User: The target is a CheW-like domain-containing protein from Oxalobacteraceae.

Target sequence: MKLIEFKCQDHRFGLPIACVRRALLSAQPTVLPGAPEVVLGVLNIGSEVITIIDFRRRIGLPGGAIDTSQRLIIVELANCSVGFLVDDVLGITDRDVCGLADVPQQLAGADFVKAIIRLDDGLCIILDPERFLFEDEIALLRNALGAA

Starting minibinder: DAFEKLVNKIFNINSFRQEVLTRGKTKLVLGIDIDLRKRRIEVYLRLYDENNNILGSLLLGVYDEDGESKEVSEEFFAKKAKSFPDIETLRAR

A model of the two together, with the target as the first chain:
């Protein structure tokens, strides 16, 4: 399984490379009034307006000021593209699925966790990007984009 | 895969995240945009204000696996930074 791997604080995550379009420097998004709290705003990337998601806040970590050391990962979803603000991009890795671990029960309600791979030095949490926004957040975002 | 090896080489070059030049309240940063679908890499200068808003960008080069860069390294990007126009020239764009 080919992944783009990235980190958020001390945690390692992976996205299936087939859904990843771009990786680039972070920048301050334009605030989108009325958007869900997990949405930092929008950026104009490649002549496309991209919604930027605060990955830290989505996984239950405190947000913070955007730092130029951070990266944006542009992910192509079924109906749109979104940007994830992450702390660092680690690279493209081919992971053996034989090392899959059970999803811990404390993560059972986190629909965006697709799988977990055990590594020698920790875990790699594989994400399902299609499940990263909740239905109420999608509705808020749609209304905010329409009012703008 | 030669493109993926190039991309991983780029991710290991941490100095690309460094400010190249700070003049007063503005930052000039050497940046890289990796397009995984088009299998293309863009190298650019980006001008930020003190709040990290984008003031402008100057495209320095476009690379892919067919027109591969001879070397993607800290020395390569430092050399490009020394040849950059000043902040006033970038601001005019």

Everything said here about structures and binding is computed rather than measured.

Suppose the binder has R to D at position 37. Does it become a poorer binder?

Model: No, it is predicted to be a better one. In this binder loop, R37 forms a salt bridge with the target's E76 but lies against the similarly positive R21. D37 pairs with R21 instead, probably relieving repulsion. The binder's F16 and R17 also gain hydrogen bonds to the target's R71 and V89, respectively. This mutant becomes the template, the design that further substitutions build on.

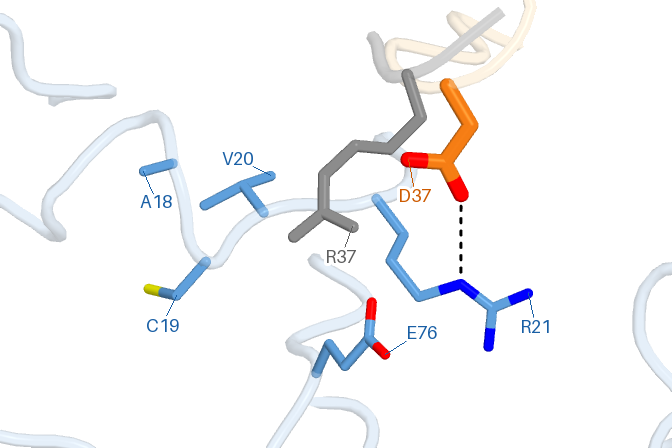
R to D at position 37, with the old side chain gray, the new one orange, and target residues, including R21 and E76, blue. Each close-up shows one of several predicted models, with close polar atoms joined by dashes; the text goes by what most predictions agree on, which may be fewer bonds.

User: Is the template improved by I to P at position 32?

Model: It appears so in the predictions. Both residues, in the binder's second strand, only graze the target's A23, L24 and L25, so direct contact doesn't explain the gain. Proline may shape the backbone favorably: the binder's D33 trades its salt bridge with the target's R22 for a hydrogen bond to the backbone of L25, and binder R46 also reaches L25. The template now includes P32.

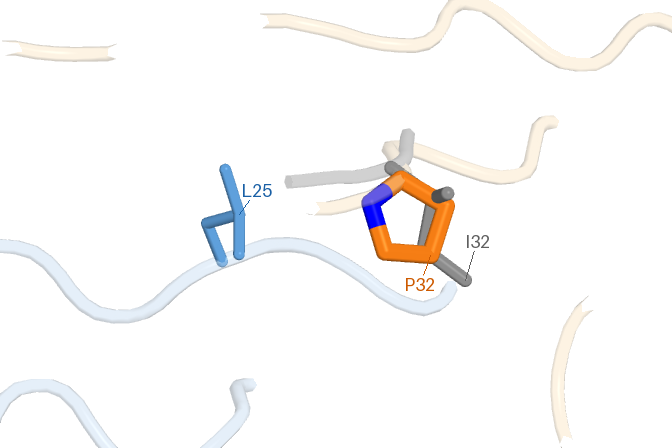
I to P at position 32, with the target's L25.

User: Does I to L at position 54 hurt binding?

Model: Yes, it hurts predicted binding. The binder's loop residue I54 rests against the target's A27, whereas leucine finds no lasting contact, and binder N52 loses its hydrogen bond to the target's S26. Both side chains are hydrophobic, so shape probably matters here. I54 stays.

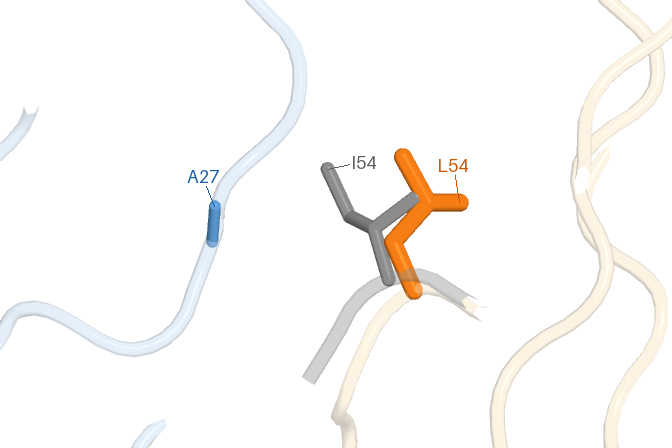
I to L at position 54, with the target's A27.

User: Would I to V at position 34 make a poorer binder?

Model: No, it is modelled as about as good as the template. This second-strand residue hydrogen-bonds to the target's A23 backbone to backbone, and valine, which also suits strands, preserves that link. The template keeps I34.

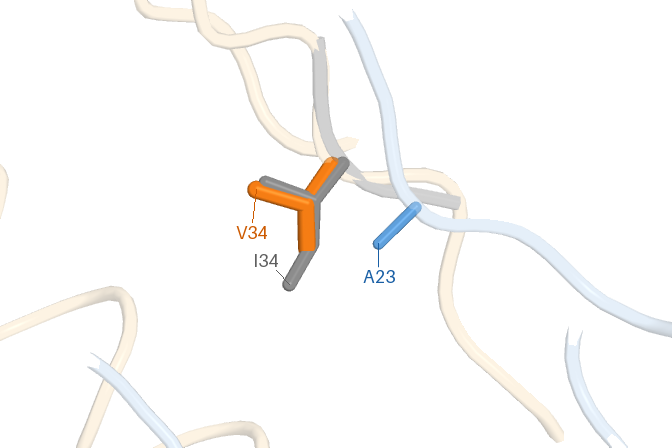
I to V at position 34, with the target's A23.

User: Is the binder improved by D to Q at position 37?

Model: It appears not; predicted binding holds steady. Glutamine gives up the salt bridge with the target's R21, still lies against it, and hydrogen-bonds to the target's E76. A negative charge thus seems optional here. D37 stays.

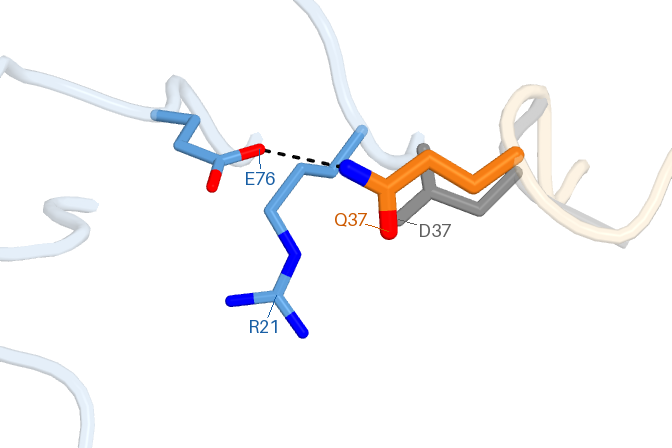
D to Q at position 37, with the target's R21 and E76.

User: Does R to T at position 17 hurt binding?

Model: Yes, binding is predicted to suffer. From a binder loop, R17 makes a salt bridge with the target's D88 and a hydrogen bond to the backbone of V89. Short, uncharged threonine makes neither and merely brushes the target's R71. Nearby, the binder's F16 and E19 lose their hydrogen bonds too, suggesting that arginine anchors this loop. R17 stays.

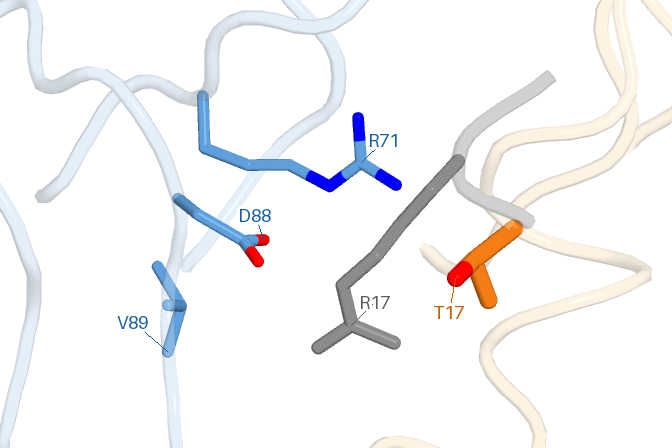
R to T at position 17, with the target's R71, D88 and V89.

User: Suppose G to V at position 31 is present. Is the binder poorer?

Model: Yes, far poorer by prediction. G31, in the second strand, hardly meets the target's L25, while valine presses against it. The binder's R46 then loses contact with L25, and its Y48 loses a hydrogen bond to the backbone of the target's S26. Glycine probably leaves room that L25 needs, so the added bulk disturbs the fit. The template keeps G31.

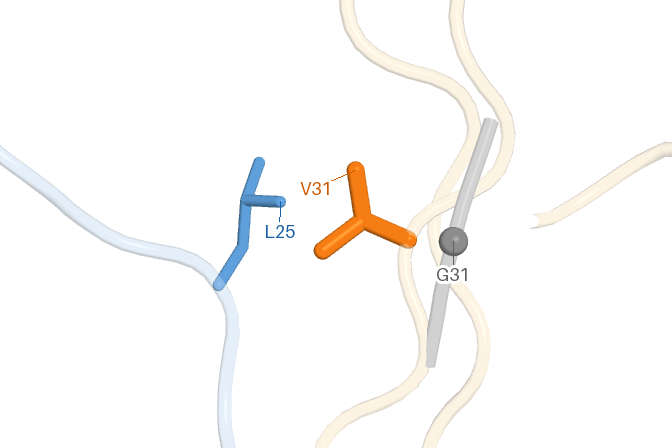
G to V at position 31, with the target's L25.

User: Is the binder improved by I to K at position 34?

Model: It appears not; predicted binding worsens greatly. The backbone bond to the target's A23 survives, so it cannot explain the drop, although the binder's R17 loses its hydrogen bond to the target's V89. Since valine is tolerated, the position probably needs a hydrophobic, strand-favoring residue, and a charged one may unsettle the binder. I34 stays.

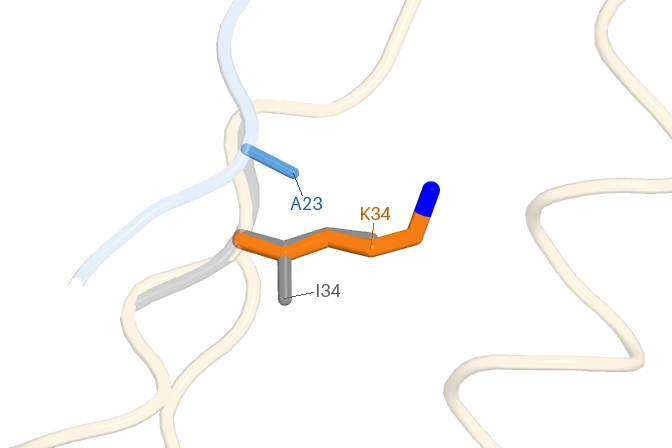
I to K at position 34, with the target's A23.

User: Does Y to L at position 48 hurt binding?

Model: Yes, the predictions say it does. Y48, in the binder's third strand, hydrogen-bonds to the backbone of the target's S26 and leans on T68. Leucine lacks the hydroxyl and scarcely reaches T68, so both polarity and size probably count. Y48 stays.

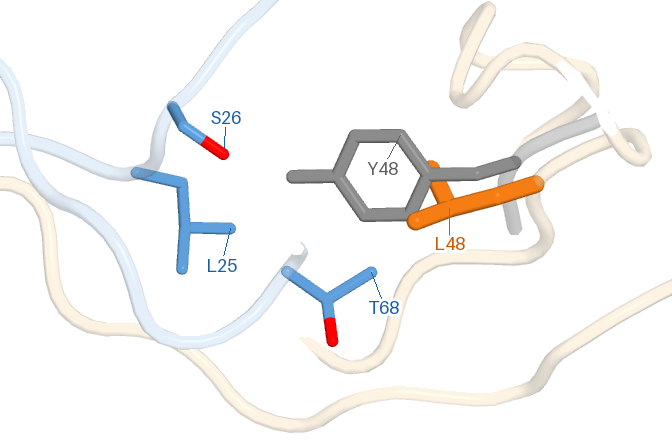
Y to L at position 48, with the target's L25, S26 and T68.

User: Would D to T at position 37 leave the binder poorer?

Model: No, it is expected to bind about as well. Threonine loses the salt bridge and only skims the target's R21. The earlier gain therefore probably comes from removing arginine more than from adding an ion pair. The template keeps D37.

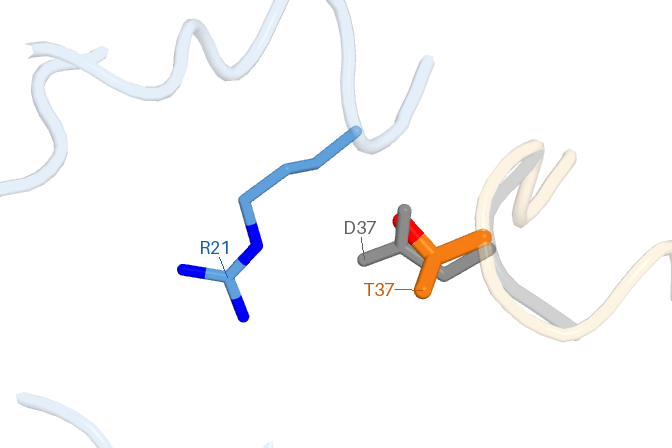
D to T at position 37, with the target's R21.

User: Is the binder improved by E to N at position 4?

Model: It appears not; the computed outcome is much the same. In the binder's first helix, E4 touches the target's I92 and forms a salt bridge with K2. Asparagine retains only the I92 contact, suggesting that the bridge adds little. E4 stays.

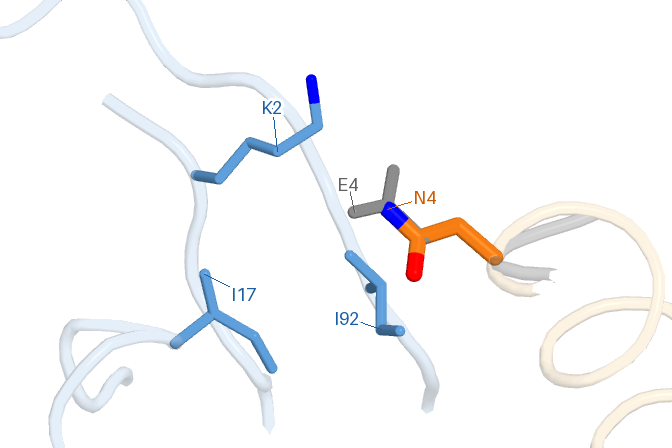
E to N at position 4, with the target's K2, I17 and I92.

User: Does D to E at position 37 hurt binding?

Model: No, predicted binding is essentially unchanged. Glutamate keeps the salt bridge with the target's R21, and its longer reach brings it near the negative E76 at no evident net cost. D37 stays.

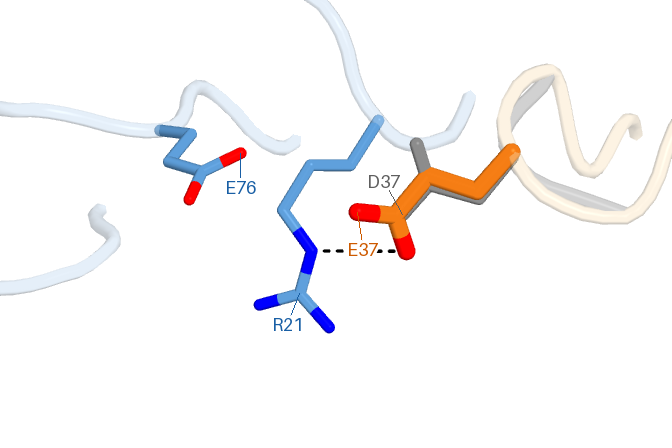
D to E at position 37, with the target's R21 and E76.

User: With N to Y at position 53, would the binder be poorer?

Model: No, about as good as before in the models. The binder's loop residue N53 has only a glancing contact with the target's Q28. Tyrosine lies more fully against it, but that extra contact brings no clear benefit. N53 stays.

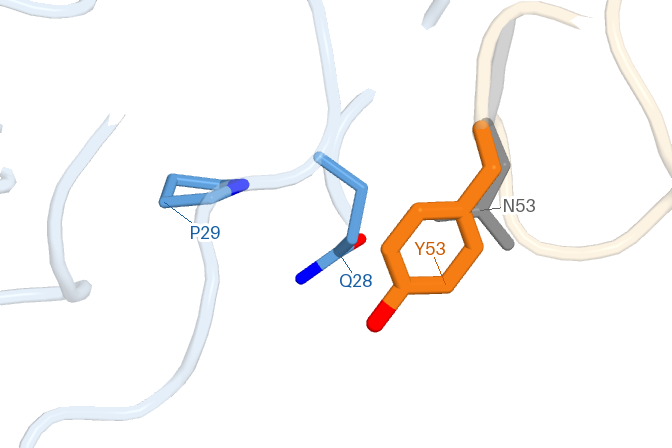
N to Y at position 53, with the target's Q28 and P29.

User: Is the binder improved by E to H at position 19?

Model: It appears not; little changes in predicted binding. E19, in a binder loop, hydrogen-bonds to the target's T68 but sits near the negative D67. Histidine makes no consistent contact, so the lost bond and the relieved repulsion may cancel. E19 stays.

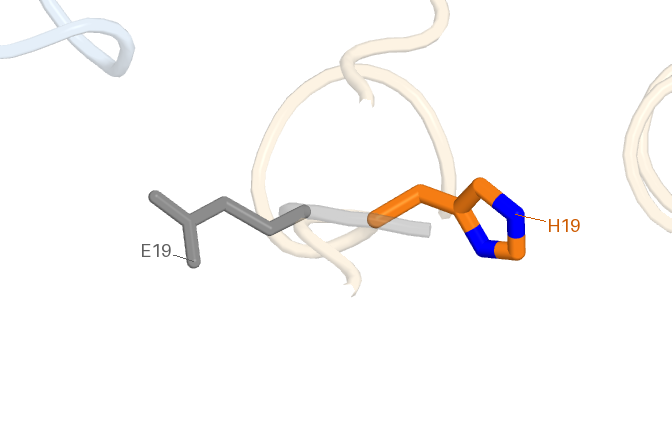
E to H at position 19, with the old binder overlaid on the new pose and no target residue near enough to draw.

User: Does N to V at position 52 hurt binding?

Model: No, it is predicted to help. In its binder loop, N52 hydrogen-bonds to the target's S26 and touches I66. Valine gives up that bond, keeps the backbone link to the target's Q28, and nestles against I66, D67 and T68. Broader nonpolar contact with this target loop probably outweighs the loss. The binder's D35 also gains a salt bridge with the target's R22. V52 joins the template.

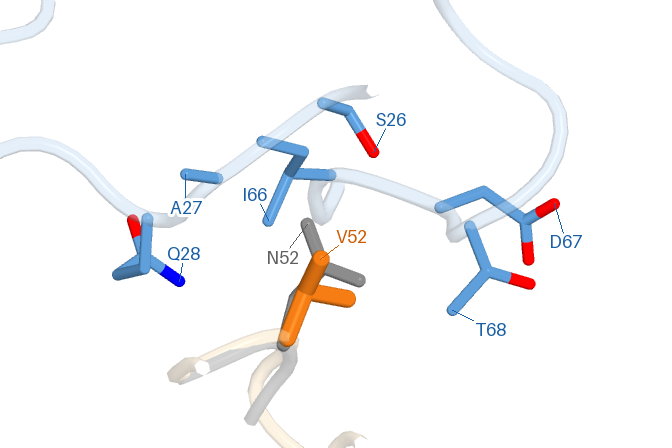
N to V at position 52, with the target's S26, A27, Q28, I66, D67 and T68.

User: Which design is best overall?

Model: The one combining R to D at position 37, I to P at position 32 and N to V at position 52. It is predicted to bind far better than the starting design, with a confidently modelled interface.

Final sequence: DAFEKLVNKIFNINSFRQEVLTRGKTKLVLGPDIDLDKRRIEVYLRLYDENVNILGSLLLGVYDEDGESKEVSEEFFAKKAKSFPDIETLRAR

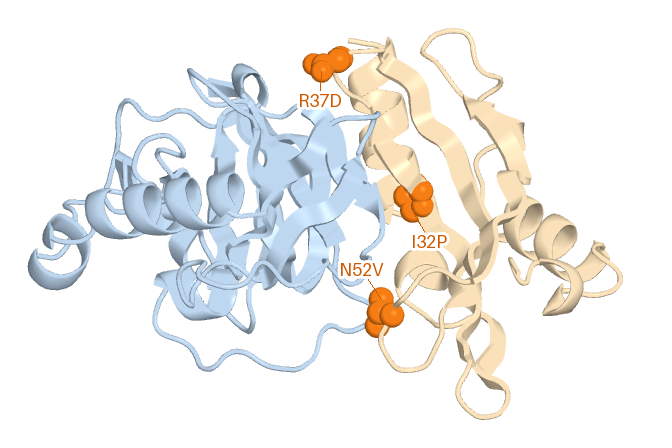
The whole final complex, with the target pale blue, the binder pale orange and the side chains changed from the start as orange spheres.

User: What does this target want from a binder?

Model: The predictions favor backbone pairing, with the binder's D33, I34 and L36 hydrogen-bonded along the target's strand from R21 to L25. On the binder, they favor glycine at 31, proline at 32, and isoleucine or valine at 34. Position 37, facing the target's R21, accepts acidic or neutral polar residues.

They also favor binder arginine at 17 for the target's D88 and V89, tyrosine at 48 for S26 and T68, valine at 52 for I66 to T68, and isoleucine at 54 for A27. The binder's V7, N8 and F11 cover the target's V89 to I92, although no mutant tests them. Binder positions 4, 19 and 53 tolerate the substitutions tried.

They disfavor arginine at 37, threonine at 17, leucine at 48 or 54 and, most strongly, valine's bulk at 31 and lysine's charge at 34.